User: The target is a bacterial PIN domain-containing protein.

Target sequence: MNLFFDTSALVKYFHIEEGTEQVTALIHDSDHEVWILGLARTEFISALFKKYRTRVIDSEQLDLAIAGFEVEYTTFNVEPLSPSVTREAEELLKKYGKYEGLRTLDALHLGGFRLLADEGWVFVSADEVLCNTARLEGFKVINPCSQNESSN

Starting nanobody, numbered sequentially: QVQLVESGGGSVQAGGSLRLSCAASGSISNLRTMGWFRQAPGKEREGVAALFTAVDKTYYADSVKGRFTVSLDNAKNTVYLQMNSLKPEDTALYYCAALGSFSVNFLPEGTGLYWGQGTQVTVSA

Modelled complex:
């Protein structure tokens, strides 16, 4: 099964919070292939520095998280942030920007997914607004923070 | 399924040393973080030491830095805690813990972990 993670879900593998157990199980299933957009790397680094600035982690923990990510990153399938992904994101923003509140970074992840995904692919995100938008687009979705996530 | 079995606890006088062992078995190839927690009577469980196996790095609580060392024997799938210069305040039930994710806040957090049953360490004045 091919699983495409946005940054909100991916972070849970590197910092214990709600959804960490489910993200860990998804990544460790030997029948699963983990996919990310290349942008997720940039966003992950940004999120770690925010945790440091807000005192959620200390300097040693920051360095450890970066080192751990670099090792685990070699196991992920990475879709580059291409002009085609940007075009998909723009089309999604035109469709879902008014009422669903879709914004640029989320649209890039969902656009990258839409460009790449075939039957049986799953979008994985902890952002419920983004999950709802993905469901409206007809995608299969997992939210690792959902209490009833076994459905679909 | 992961199983953790601790050993090496006991009684020692202040200033002494003990070495705890934690043998891991089962589906252990996916473990990313291993370490030690302790709980003294009437207190909350606290993190002591962590080993991040993929990067071979360690992290210690301030109260044990310079006195305790965590290490891994890959051939035996055993994590060790070498405790030197023991103090009465180190008296606690010591638990081995493991986690499948690479979680840098392993020591402050205790959710989603595999746990051993614990081994008692008693340090007399």

Reply: All structures and outcomes here are a model's predictions, plausible but untested by experiment.

User: What happens with R32Q, F52S and P108A in the nanobody?

Reply: This variant is far inferior to the start by the score, with no reliable placement on the target. Originally, R32 in CDR1 hydrogen-bonds to target Y13 and forms a salt bridge with target E72, while F52 in CDR2 rests against target L64. P108 in CDR3 has no lasting contact. Losing the charge and the ring could both hurt, but their effects cannot be separated.

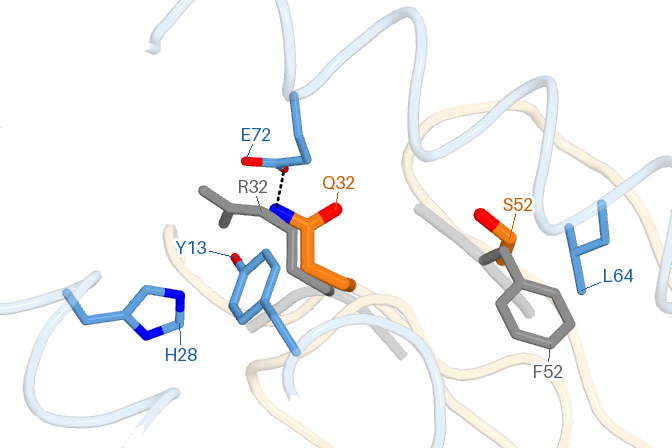
R32Q and F52S near target Y13, H28, L64 and E72, with old side chains gray, new ones orange and target residues blue. The close-ups each come from a single predicted structure, whose polar contacts are dashed; the description keeps to bonds found in a majority of the models.

User: What about N30D, G100F and F106N?

Reply: The variant comes out far behind in the prediction, and its position is uncertain. In the start, N30 in CDR1 touches target H28. In CDR3, the G100 backbone hydrogen-bonds to target Y13 and H28, and F106 grazes target I16. A rigid ring at 100 might crowd those bonds, though any of the replacements could be responsible.

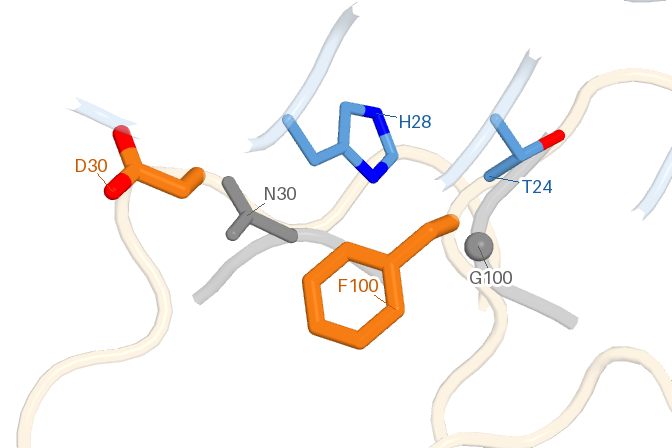
G100F and N30D beside target T24 and H28.

User: And N30S, S101A and S103A?

Reply: This variant comes out ahead and becomes the current lead. S30 still meets target H28. In CDR3, A101 keeps the contacts with target Y13 and T24, while A103 retains target I16 but leaves H15. Neither serine hydrogen-bonded to the target, so alanine may spare the cost of burying a hydroxyl, though the credit belongs to the set.

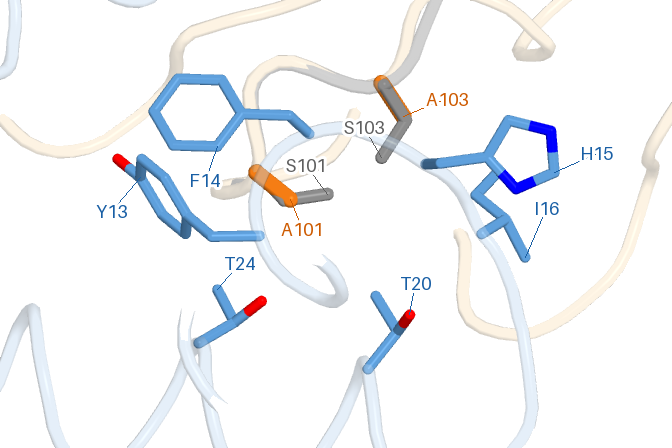
S101A and S103A among target Y13, F14, H15, I16, T20 and T24.

User: How does N105D fare on that design?

Reply: It is far inferior by the score. N105 in CDR3 lies against target H15 and I16, hydrogen-bonding to H15 and the I16 backbone. Aspartate holds only H15, and binder V104 also loses its backbone bond to target F14. Asparagine's amide can donate a hydrogen bond where a carboxylate cannot, which may explain the loosening.

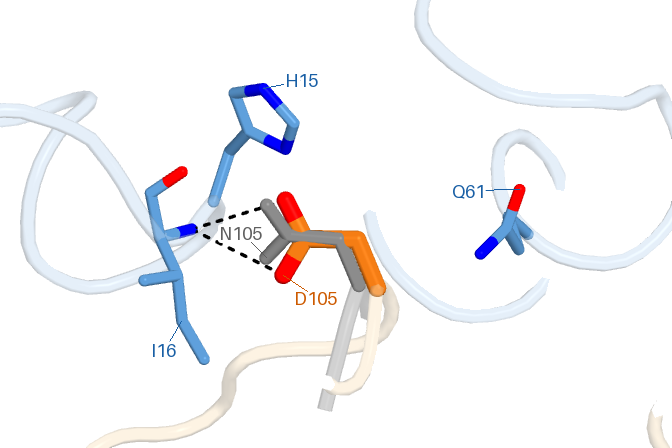
N105D with target H15, I16 and Q61.

User: What do A54N, L99I and A101D do?

Reply: They put the variant far behind the current lead, without a dependable binding pose. Beforehand, A54 in CDR2 skims target V71 and E72, L99 in CDR3 touches target I16, and A101 sits against target Y13 and T24. Burying a charge at 101 is a plausible cause, but it is not tested alone.

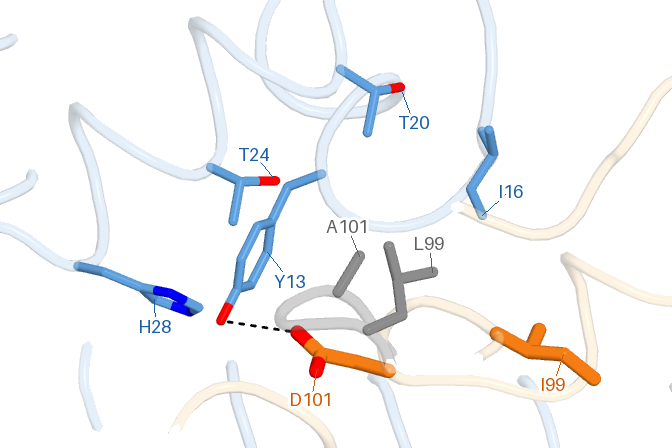
A101D and L99I near target Y13, I16, T20, T24 and H28.

User: And A54I with G100L?

Reply: The pair is superior by the score and joins the current lead. I54 settles against target V71 and E72, which alanine hardly reached. L100 keeps the backbone bonds to target Y13 and H28 and adds side-chain contact with T24 and H28. Binder F102 gains contact with Y13, although S30 slips from H28 and R32 loses its Y13 bond. Both larger hydrophobic side chains probably fill spare room.

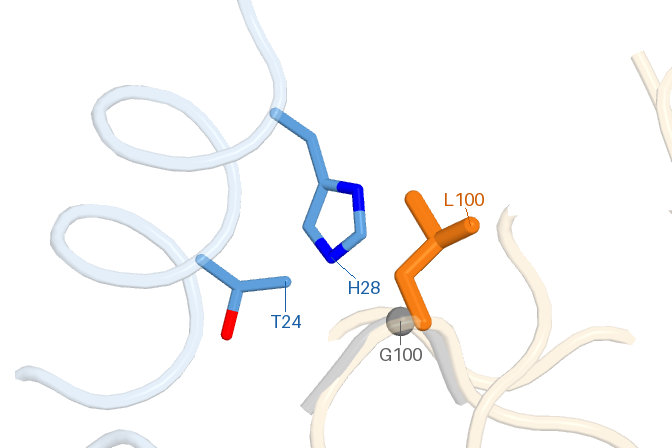
G100L next to target T24 and H28.

User: What does S30Y do?

Reply: It comes out far behind. Tyrosine rests against target H28, which serine now only brushes, but binder K65, in the framework, loses its salt bridge to target E60, and F102 loses its side-chain contact with Y13. The bulky ring may shift the whole nanobody, trading better contacts for a local one.

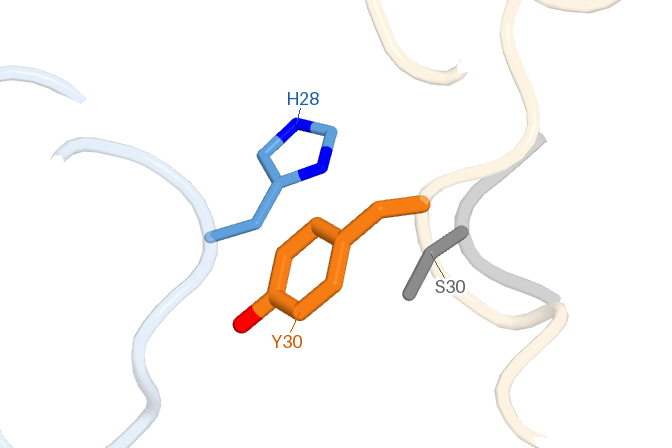
S30Y beside target H28.

User: How about V104T?

Reply: By the score, it is far inferior. V104 in CDR3 nestles against target Q61, L64 and A65, with backbone bonds to F14 and Q61. Threonine keeps the F14 bond and adds one to target H15, but gives up the rest. Binder R32, Y59 and L100 also lose contacts. The two residues are similar in shape, so this site appears to need a nonpolar side chain.

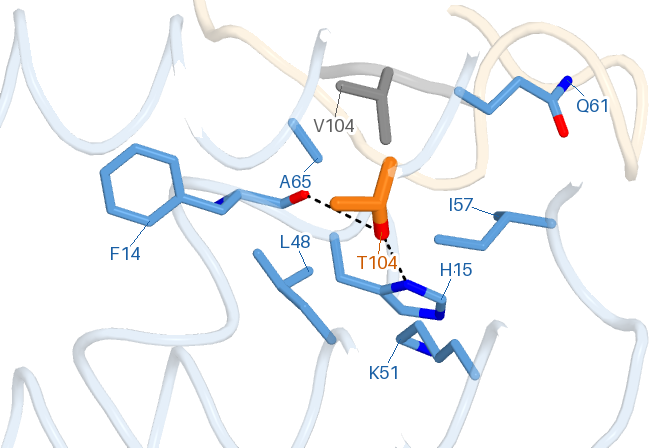
V104T among target F14, H15, L48, K51, I57, Q61 and A65.

User: What about R32K, I54L and A103Y?

Reply: The prediction puts this variant far behind. K32 keeps only the salt bridge to target E72, and L54 touches the same residues as isoleucine. Y103 reaches beyond target I16 to Y13 and T20 and hydrogen-bonds to T24, while binder L107 picks up I16. However, binder Y59 loses its close fit with target D58, L100 its Y13 bond, and A101 its T24 contact. Tyrosine may displace its neighbours, though it is not isolated here.

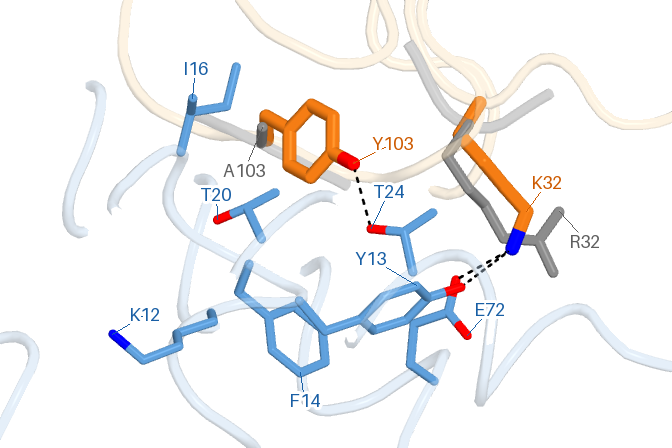
A103Y and R32K with target K12, Y13, F14, I16, T20, T24 and E72.

User: And Y59F, F102V and N105H?

Reply: This variant is far inferior, and the model cannot place it convincingly. In the current lead, Y59 in CDR2 hydrogen-bonds to target D58 and lies along E60, Q61 and L64. F102 in CDR3 contacts target Y13, F14, L64 and G68, while N105 holds H15 and I16. With all these well-connected positions altered, the blame cannot be assigned.

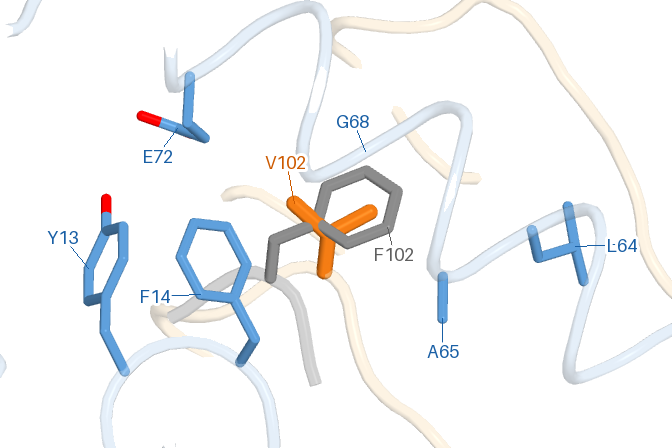
F102V among target Y13, F14, L64, A65, G68 and E72.

User: What happens with F102P alone?

Reply: It comes out behind. Proline touches target Y13, F14 and E72, and binder A103 gains target H15, but the contacts with L64 and G68 disappear, as does the backbone bond to Y13. Proline has neither a backbone NH nor the ring's reach, which probably accounts for the loss.

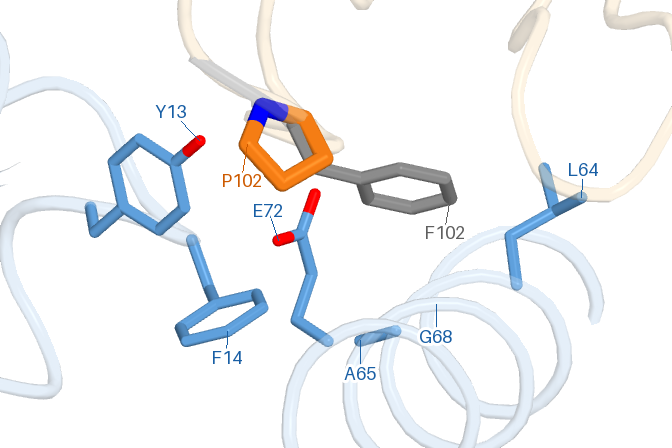
F102P with target Y13, F14, L64, A65, G68 and E72.

User: How do Y59F and L100D fare?

Reply: Together they are far inferior by the score. F59 stays along target E60, Q61 and L64 but, lacking the hydroxyl, loses D58. D100 keeps target T24 and the backbone bond to H28, but loses the Y13 bond and side-chain contact with H28. Binder S30 and R32 regain H28 and Y13 respectively, while the K65 salt bridge breaks. The missing hydroxyl or the added charge could be at fault.

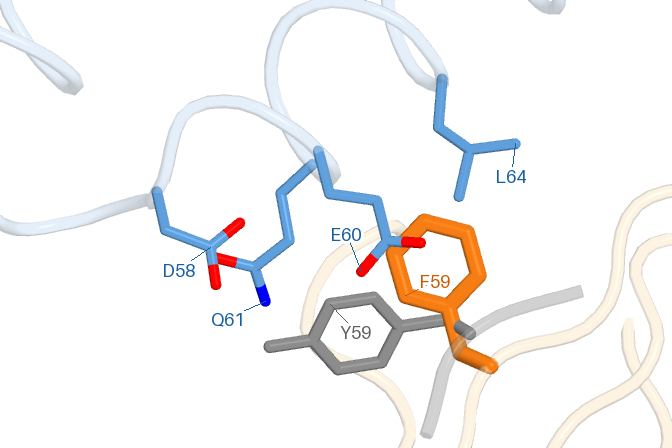
Y59F near target D58, E60, Q61 and L64.

User: What about E109S?

Reply: It comes out ahead and is carried into the current lead. E109 in CDR3 has no stable target contact, whereas serine lies against target I16. Binder R32 fits less closely against target E72 but keeps the salt bridge. A small, neutral residue probably approaches the hydrophobic I16 more easily than glutamate does.

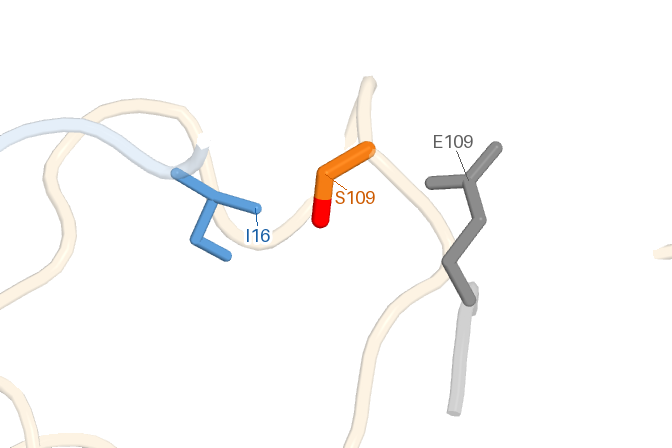
E109S beside target I16, with the old binder laid onto the new pose.

User: And M34L?

Reply: It is about level by the score, so methionine stays. Neither residue at this CDR1 position makes sustained contact with the target, consistent with a conservative replacement having little effect.

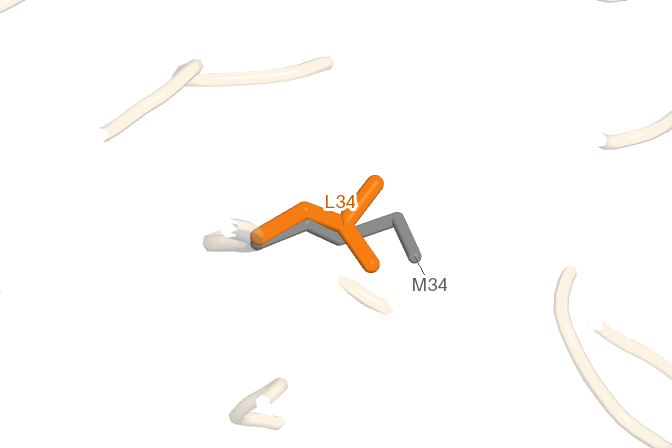
M34L, with no target residue close enough to be drawn.

User: What do S30G and S109N do?

Reply: The variant falls far behind in the prediction. G30, like serine, only brushes target H28, and N109 loses target I16. Binder L113 gains target E21, but Y59 lets go of D58 and Q61. Glycine's flexibility or asparagine's size might shift the loops, though the local contacts do not explain that distant loss.

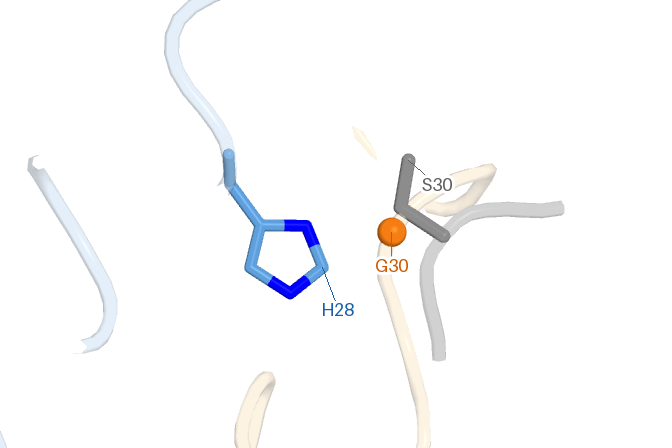
S30G next to target H28.

User: How about S30V with Y59N?

Reply: This variant is inferior by the score. V30 remains at the fringe of target H28. N59 hydrogen-bonds to target E60, but forfeits the D58 bond and the ring's broad contact with the target. That lost surface seems the likelier cause.

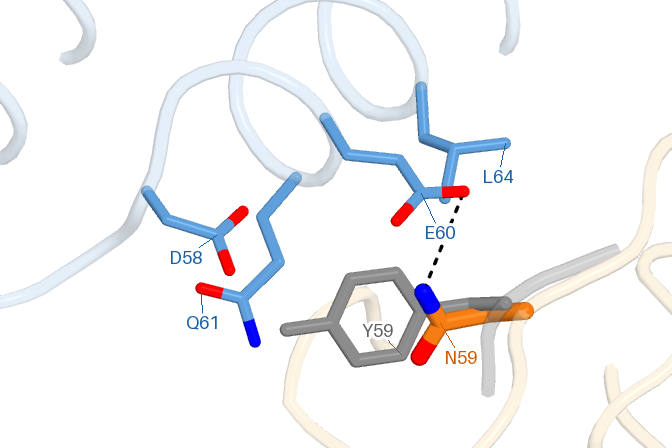
Y59N with target D58, E60, Q61 and L64.

User: Which design is best overall, and what does this target want?

Reply: The best carries N30S, A54I, G100L, S101A, S103A and E109S. It is far superior to the start by the score, with a confidently predicted interface.

Its sequence: QVQLVESGGGSVQAGGSLRLSCAASGSISSLRTMGWFRQAPGKEREGVAALFTIVDKTYYADSVKGRFTVSLDNAKNTVYLQMNSLKPEDTALYYCAALLAFAVNFLPSGTGLYWGQGTQVTVSA

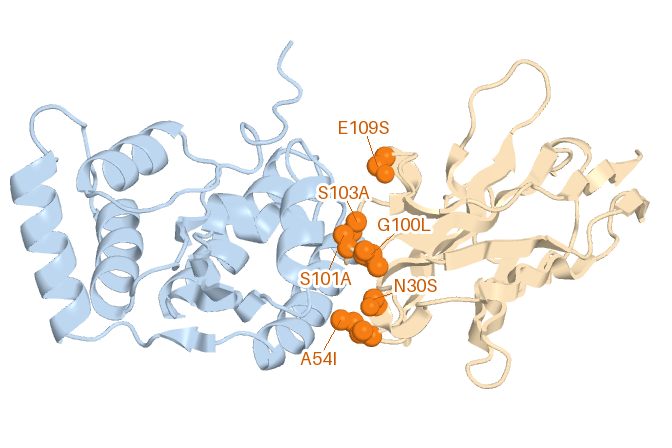
The whole final complex, with the target pale blue, the binder pale orange and side chains that differ from the start as orange spheres.

The predictions favor a CDR3 held by backbone bonds from binder positions 100, 102 and 104 to target Y13, F14, H28 and Q61. Single replacements support an aromatic ring at 102, nonpolar valine at 104, a neutral amide at 105 and a small, uncharged residue at 109, beside target I16. Combined replacements suggest aliphatic bulk at 54 and 100, and alanine at 101 and 103.

Around that loop, the best design keeps Y59 bonded to target D58, F52 against target L64, and salt bridges from R32 and K65 to target E72 and E60. The predictions disfavor tyrosine at 30, proline at 102, threonine at 104 and aspartate at 105. Less certainly, they argue against acidic residues at 100 or 101 and bulk at 103. A new contact is a poor trade when it displaces established ones.